Design review: a helical minibinder against an FeS cluster biogenesis domain protein

The target is an FeS cluster biogenesis domain-containing protein from Bacteroidota, and the binder is a 65-residue minibinder.

Target sequence: MKITPEASAELEKILRESEKEGAGIRIFSTRGCCGPSIQMDIAPQPGSEDTIITIGNIDFFIEKSLVSTLSSVTLDYGTNGFKLNGLVSPGKCCN
Starting binder sequence: HQQQQQAALNASFYRAMLRIYRELQRAARRGKGSSEKLRRKLKFFEKRLKKMKRFLEENALQQNQ

Modelled complex:
């Protein structure tokens, strides 16, 4: 997974202002209507099934099941908030 | 497609920031002395929460139409 300077700067500020030592950005999935729904949280430590990946000054706690899915993905931040560029989904919705 | 995933991503992070904001509000209510740092942190998160909430509302409108 890659991160843009914009996303990196925003996450660094948020983690810094939270003052939670050792905190990182947790990325995990839940089952959604159209396949896995990827979630982003601020967590004090990785979960038992997480892999720790450090990009710049940010620790990411990424669920192991997502590592290959995110390998070609770039986390971006812009006028519409955070975005995962390059994410591939099966595309089928419920019904 | 990507709009649904982007909305879920930002909604989850919005909830994470809101949790931190509520913790900071509780610390300020406990009557710490000069809490200038707490006031700055509260304003920091208020601005970001307002911005993120607007993003989520706009995405919901686009999904409905």
């Amino acid at each position: 997974m890659k991160i843009t300077p914009e996303a990196s700067a925003e996450l660094e500020k948020i983690l810094r202002e939270s003052e939670k030592e050792g905190a990182g950005i947790r990325i995990f999935s839940t089952r959604g209507c159209c396949g896995p729904s990827i979630q982003m949280d601020i967590a004090p430590q990785p979960g038992s099934e997480d892999t720790i990946i450090t990009i710049g000054n940010i620790d990411f706690f990424i669920e192991k099941s997502l590592v290959s899915t995110l390998s070609s993905v770039t986390l971006d931040y812009g006028t519409n908030g955070f975005k995962l560029n390059g994410l591939v989904s099966p595309g089928k919705c419920c019904n | 497609h990507q709009q649904q995933q982007q909305a879920a991503l930002n909604a989850s992070f919005y909830r994470a920031m809101l949790r931190i904001y509520r913790e900071l509000q509780r610390a300020a209510r406990r009557g710490k002395g000069s809490s200038e740092k707490l006031r700055r942190k509260l304003k920091f998160f208020e601005k970001r929460l307002k911005k993120m909430k607007r993003f989520l509302e706009e995405n919901a409108l686009q999904q409905n139409q």

Every structure and every verdict below was computed; no binding was measured.

The first mutant carried four swaps: Leu24Ile and Ala28Leu on the binder's first helix, and Lys37Arg and Lys41Arg on its second. Only Lys41 had a steady contact, pairing its charge with Glu17 and Glu19 of the target. Predicted binding was stronger than for the starting design, so all four swaps were carried forward. Arg41 kept the salt bridge to target Glu19 and added side-chain hydrogen bonds to the backbone of Glu17 and Ser18, while Arg37 formed a new salt bridge with Glu19. Arginine's larger hydrogen-bonding group probably suits this acidic helix end, though the helix 1 swaps were not separated out.

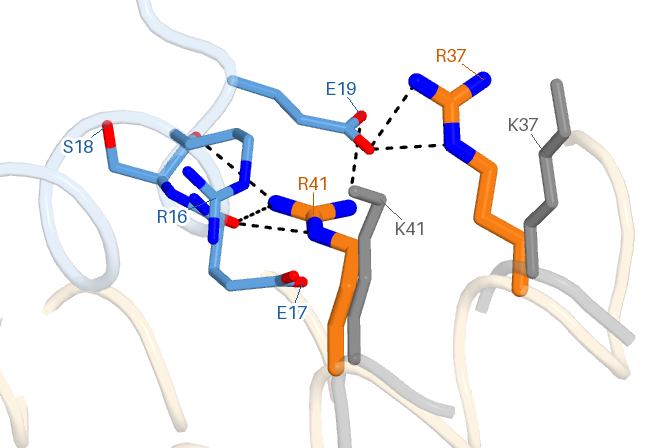
Lys41Arg and Lys37Arg on the binder, with the old side chains in gray, the new ones in orange and target residues Arg16, Glu17, Ser18 and Glu19 in blue. Dashes in these pictures mark polar contacts in a single prediction; the text goes by what most predictions agree on, which may be fewer bonds.

The next mutant had one swap, Met17Leu, in the first helix. Met17 had made only slight contact with target Ile14 and Ile42. Predicted binding was essentially unchanged, and the incumbent stayed. Leu17 rested against Ile14, while Met52 elsewhere on the binder lost its contact with target Phe82. One greasy side chain had replaced another, which probably explains the small effect.

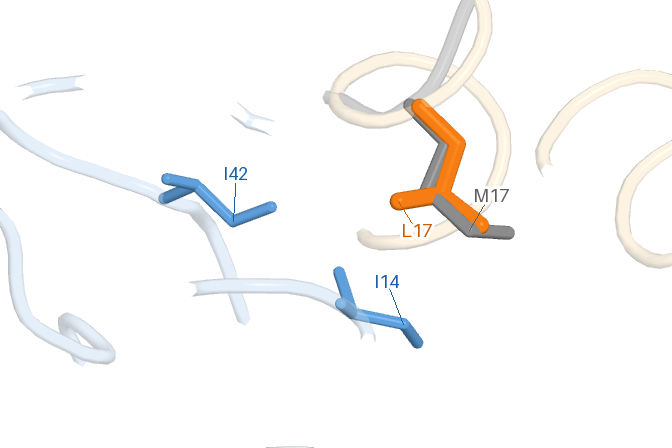
Met17Leu on the binder's first helix, beside target Ile14 and Ile42.

Asn10Thr, Arg41Glu, Phe45Glu and Lys51Met were then combined. Asn10 had hydrogen-bonded to the backbone of target Phe82, Arg41 had held the Glu17 to Glu19 stretch, Phe45 had covered Ile14, Glu17 and Ser18, and Lys51 had hydrogen-bonded to Tyr77. The mutant was predicted to bind far more weakly, and was dropped. The model gave no reliable placement, so its new contacts cannot be read. Two new negative charges facing target Glu17 and Glu19 would be expected to repel, but the share of each swap is unknown.

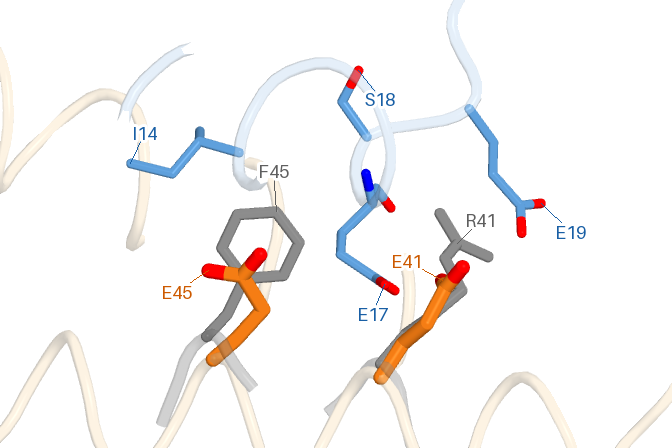
Arg41Glu and Phe45Glu, laid onto the earlier design's pose, near target Ile14, Glu17, Ser18 and Glu19.

Another mutant combined Ala8Leu, Leu9Met, Phe44Gln and Phe55Leu. Ala8 had grazed the target strand at Ser37 to Gln39; Leu9 had sat among Ile38, Met40, Phe82, Lys83 and Leu84; Phe44 had covered Lys13, Ile14 and Glu17; and Phe55 had lain on Asn80. Predicted binding was reduced, and the incumbent stood. Met9 lost Ile38, Gln44 kept only Glu17, and Leu55 moved to Tyr77 and Thr79. Polar glutamine is probably a poor replacement for Phe44 beside Ile14, but the four swaps were not tested apart.

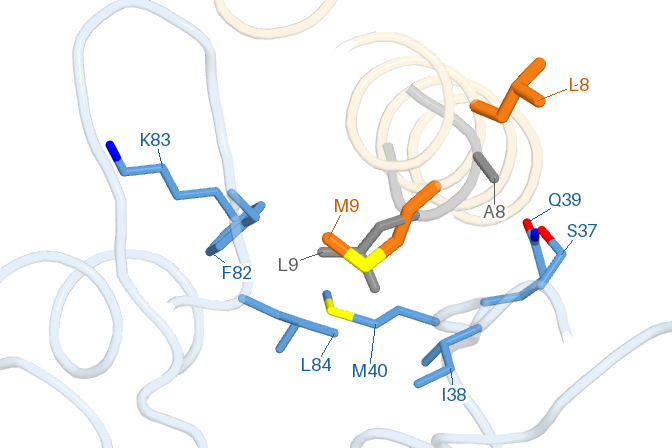
Leu9Met and Ala8Leu on the first helix, with target Ser37, Ile38, Gln39, Met40, Phe82, Lys83 and Leu84.

Arg19Asn, Arg41Asn, Phe45Leu and Met52Val came next. Arg19, on helix 1, had a salt bridge with target Asp41 and a hydrogen bond to the backbone of Ile42. On helix 2, Arg41 and Phe45 had covered the end of the target's helix, and Met52 had touched Phe82. This mutant was computed to be unfavorable and was set aside. Asn19 and Val52 reached nothing steadily, Leu45 only grazed Glu17, and Asn41 kept hydrogen bonds but no salt bridge. Losing two positive charges opposite acidic residues is a likely contributor.

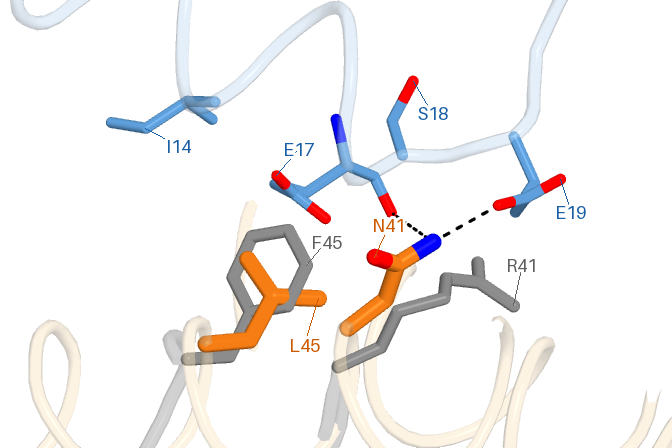
Arg41Asn and Phe45Leu on the second helix, near target Ile14, Glu17, Ser18 and Glu19.

His1Ser was tried alone, in the loose N-terminal stretch, where His1 had made fringe contact with target Ser89 and Gly91. The swap was predicted to be helpful, and Ser1 joined the incumbent. Ser1 had no steady contact with the target, so the contacts do not explain the gain.

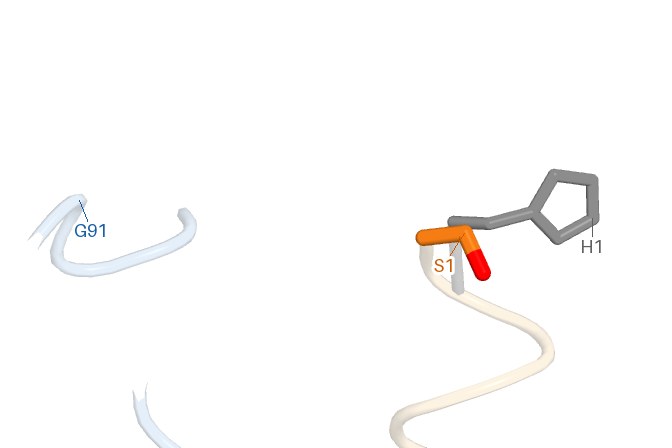
His1Ser at the binder's N-terminus, with target Gly91.

Met17Leu was then repeated on the updated incumbent, where Met17 lay against target Ile14. It was again predicted to be harmless, with no clear gain, and was not kept. Leu17 held the same contact with Ile14, and Met52 again let go of Phe82. The site seems to accept either greasy side chain.

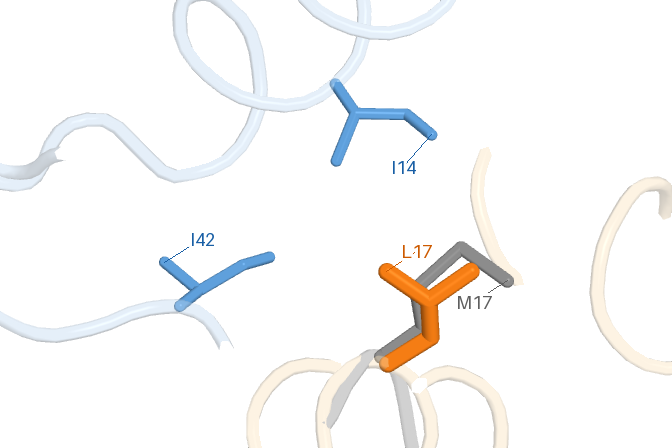
Met17Leu in the updated design, beside target Ile14 and Ile42.

The following mutant joined Ala8Lys, Arg15Gln, Arg19Gly and Arg48Gln. Ala8 and Arg15 had made only light contact with the target strand, Arg19 had paired with Asp41, and Arg48, on helix 2, had paired with Glu10 while lying close to the like-charged Lys13. Predicted binding was weaker, so the incumbent held. Lys8 settled on Ser37, Gly19 touched nothing steadily, and Gln48 only skimmed Glu10 and Ile14, though Lys51 picked up a salt bridge with Glu10. The lost charge pairing at Asp41 may have mattered, but the group was not split.

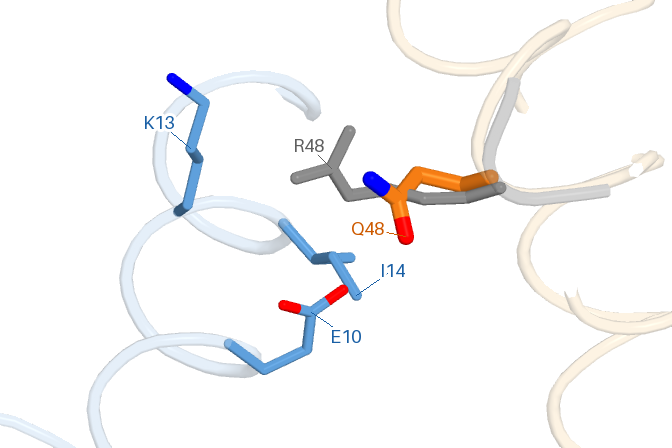
Arg48Gln on the second helix, with target Glu10, Lys13 and Ile14.

Ile20Glu was a single swap on helix 1, where Ile20 had touched target Ser18, Lys20 and Ile42. Predicted binding was about level with the incumbent, which was retained. Glu20 gave up the greasy contact with Ile42 but formed a salt bridge with target Lys20, and these changes may roughly cancel.

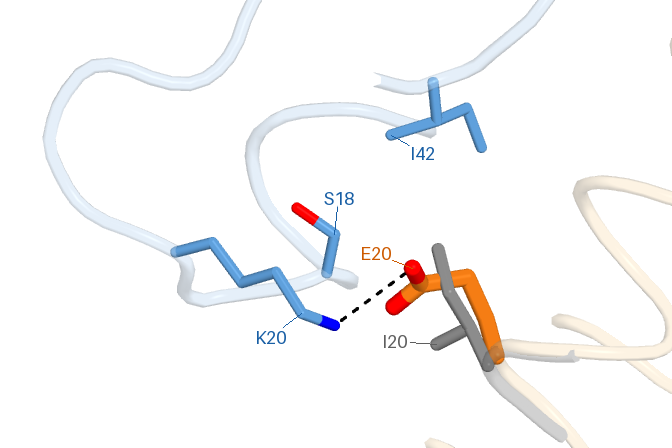
Ile20Glu on the first helix, with target Ser18, Lys20 and Ile42.

Ala8Leu, Phe13Leu, Phe44Thr and Phe55Ile were grouped next. Phe13 had filled a greasy pocket of the target lined by Leu11, Ile14, Ile25, Met40, Ile42 and Phe82, and its backbone had hydrogen-bonded with that of Met40. Phe44 had covered Lys13, Ile14 and Glu17, Phe55 had rested on Asn80, and Ala8 had made light contact. The mutant was predicted to bind much more weakly and was rejected. Leu13 kept only Met40, Ile42 and Phe82 and lost the backbone bond, while Thr44 kept only Glu17. Smaller side chains probably left greasy surface uncovered.

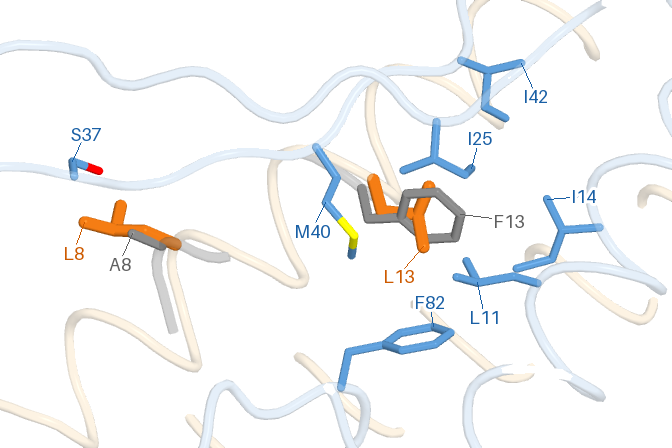
Phe13Leu and Ala8Leu on the first helix, with target Leu11, Ile14, Ile25, Ser37, Met40, Ile42 and Phe82.

Arg19Tyr, Arg41Val, Phe45Met and Phe55Ser followed. The old side chains had paired with target Asp41 (Arg19), held the Glu17 to Glu19 stretch (Arg41), covered Glu17 and Ser18 (Phe45) and rested on Asn80 (Phe55). Predicted binding was sharply reduced, and nothing was carried forward. Tyr19 and Met45 had no steady contact, Val41 touched only Glu19, and Ser55 just brushed the loop at Thr79 to Gly81. Both arginine charges and two aromatic rings went at once, a plausible joint cause.

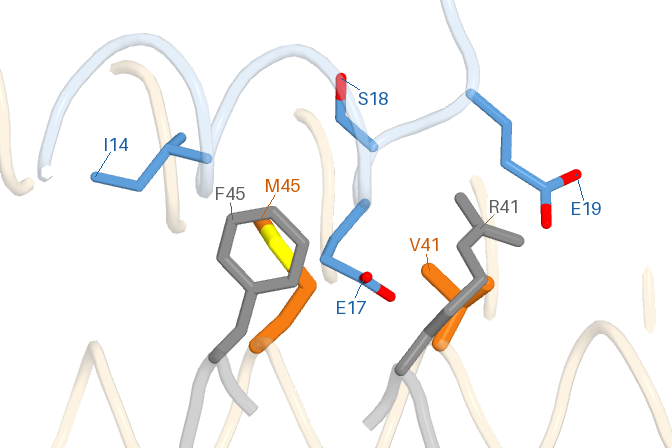
Arg41Val and Phe45Met on the second helix, near target Ile14, Glu17, Ser18 and Glu19.

Ala8Val was tested alone, where Ala8 had lightly touched target Ser37, Ile38 and Gln39. Predicted binding was unchanged within any meaningful margin, and Ala8 stayed. Val8 made firmer contact with Ser37 and Gln39, while neighboring Leu9 shifted from Ile38 to Gln39. The trade may explain the flat result.

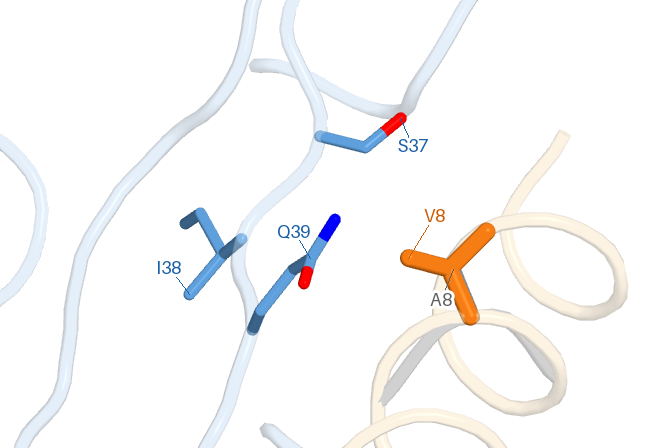
Ala8Val on the first helix, with target Ser37, Ile38 and Gln39.

Met17Leu then returned together with Leu49Ile, Asn59Leu and Leu61Arg, all three on helix 2. Met17 had touched target Ile14; the other three had no steady contact. This mutant was computed to be favorable, and all four swaps entered the incumbent. Leu17 stayed on Ile14, Leu59 grazed Asn80, and Phe55 gained Tyr77, although Arg40 lost its salt bridge with Glu17. Met17Leu alone had shown no clear gain, so the improvement probably needed the other swaps. The contacts do not say which.

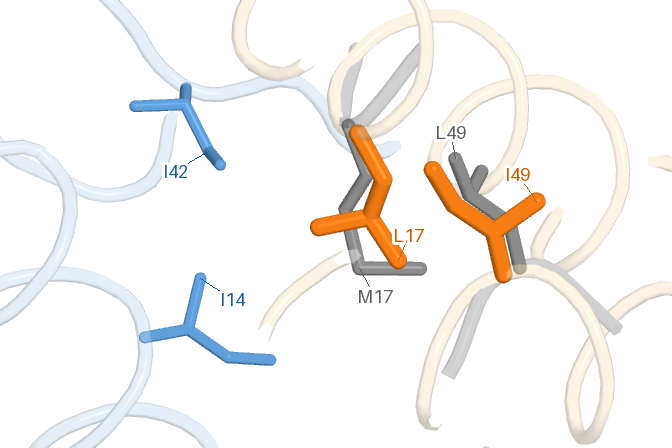
Met17Leu and Leu49Ile on the binder, with target Ile14 and Ile42.

Gln6Ile, Phe13Glu, Phe44Thr and Phe45Met made up another mutant. Gln6 had hydrogen-bonded to the backbone of target Asn80 and Phe82, Phe13 had filled the greasy pocket, and Phe44 and Phe45 had covered the target's helix from Lys13 to Ser18. It was predicted to bind far more weakly, and the incumbent stayed. Ile6 lost both hydrogen bonds, and Thr44 and Met45 each kept only Glu17. Glu13 kept its backbone bond with Met40 but lost Leu11, Ile14 and Phe82. A charge among greasy residues is a probable part of the penalty.

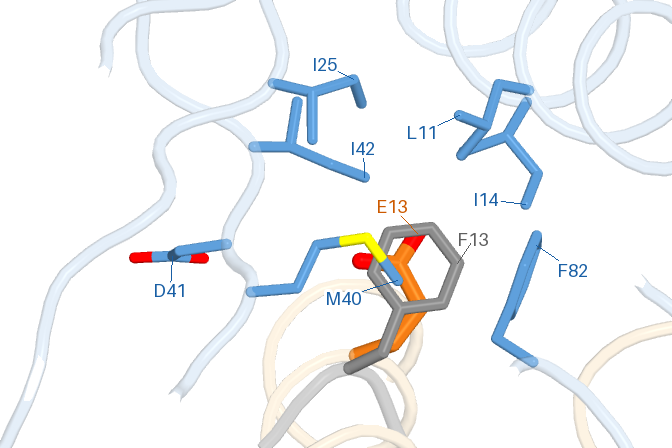
Phe13Glu on the first helix, with target Leu11, Ile14, Ile25, Met40, Asp41, Ile42 and Phe82.

Lys32Glu, Arg48Ala, Lys51Glu and Gln63Leu were combined next. Arg48 had paired with target Glu10 near Lys13, Lys51 had lightly touched Tyr77, and the other two had no steady contact. Taken together, the swaps were predicted to be harmless, and the incumbent was kept. Ala48 reached nothing, and Glu51 sat near the like-charged Glu10. Arg48's attraction to Glu10 may be partly offset by its closeness to Lys13, which would make its loss cheap.

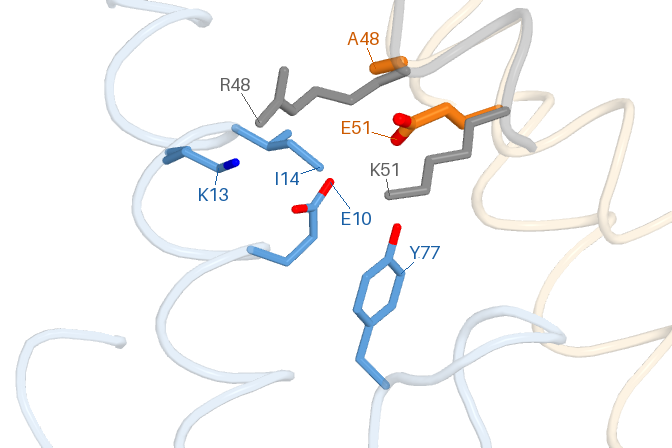
Arg48Ala and Lys51Glu on the second helix, with target Glu10, Lys13, Ile14 and Tyr77.

Ala8Val, Phe13Lys, Arg41Gln and Arg48Leu were then joined. Phe13 had filled the greasy pocket, Arg41 had held Glu17 to Glu19, Arg48 had paired with Glu10, and Ala8 had made light contact. Predicted binding was far weaker, and the mutant was discarded. No trustworthy pose came out, so the new contacts are unknown. Ala8Val had been harmless alone; a charged lysine in place of Phe13 is a likelier contributor.

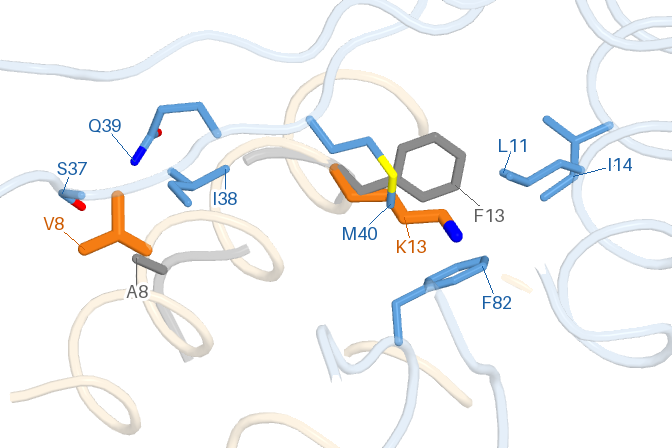
Phe13Lys and Ala8Val, laid onto the earlier design's pose, near target Leu11, Ile14, Ser37, Ile38, Gln39, Met40 and Phe82.

Arg37Met, Arg41Leu, Phe45Glu and Glu58Gly formed the next mutant, all on helix 2. Arg37 and Arg41 had both paired with target Glu19, Phe45 had covered Glu17 and Ser18, and Glu58 had brushed Asn80. Predicted binding was much reduced, and the incumbent remained. Met37 and Leu41 still touched Glu19 but without charge pairing, and Glu45 only skimmed Ile14 and Glu17. Removing two positive charges and adding a negative one beside acidic residues probably hurt.

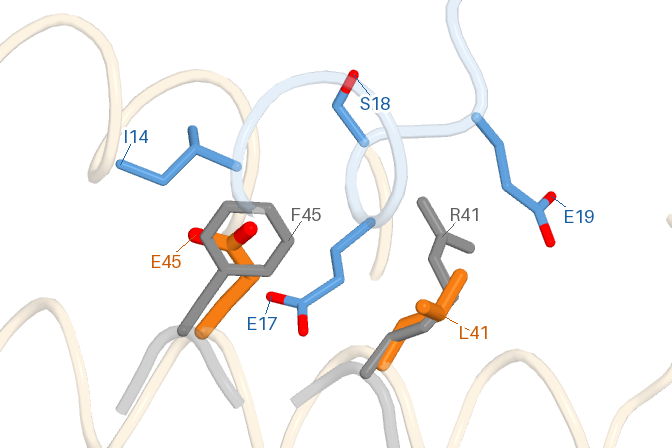
Arg41Leu and Phe45Glu on the second helix, with target Ile14, Glu17, Ser18 and Glu19.

The overall best was therefore the mutant that brought in Leu17, Ile49, Leu59 and Arg61, on top of Ser1, Ile24, Leu28, Arg37 and Arg41. It is predicted to bind far more tightly than the starting design.

Final binder sequence: SQQQQQAALNASFYRALLRIYREIQRALRRGKGSSERLRRRLKFFEKRIKKMKRFLEELARQQNQ

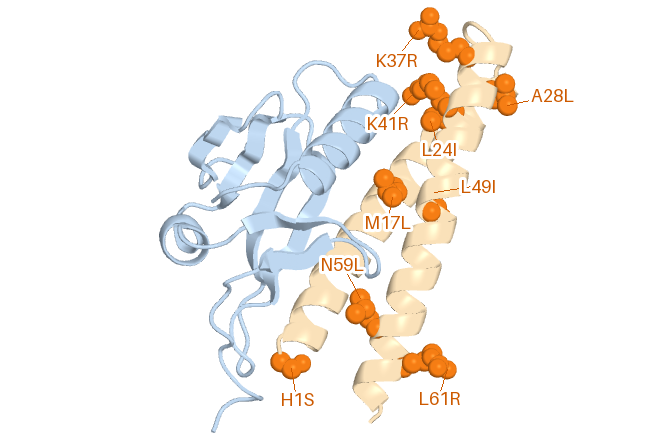
The whole final complex, with the target in pale blue, the binder in pale orange and the side chains that differ from the start as orange spheres.

The predictions favor a binder that sets a large aromatic at position 13 into the target's greasy pocket of Leu11, Ile14, Met40, Ile42 and Phe82. Leucine, glutamate and lysine there all appeared in much weaker mutants, though always with other swaps. Phe44 and Phe45 over the target's helix, and Phe55 by the Thr79 to Gly81 loop, look worth keeping for the same reason and with the same doubt. Arginine is favored at 41, and probably at 37, facing Glu17 and Glu19, and at 19, facing Asp41; every mutant that lost Arg19 or Arg41 was predicted to be weaker, but none tested either loss alone. Gln6 and Asn10, which hydrogen-bond to the target's backbone around Asn80 and Phe82, are best left polar. Positions 8, 17 and 20 tolerated the single swaps Ala8Val, Met17Leu and Ile20Glu, and Arg48 appears dispensable in at least one setting. What to avoid is negative charge facing Glu17 and Glu19, any charge in the pocket at 13, and small or polar stand-ins for the aromatics.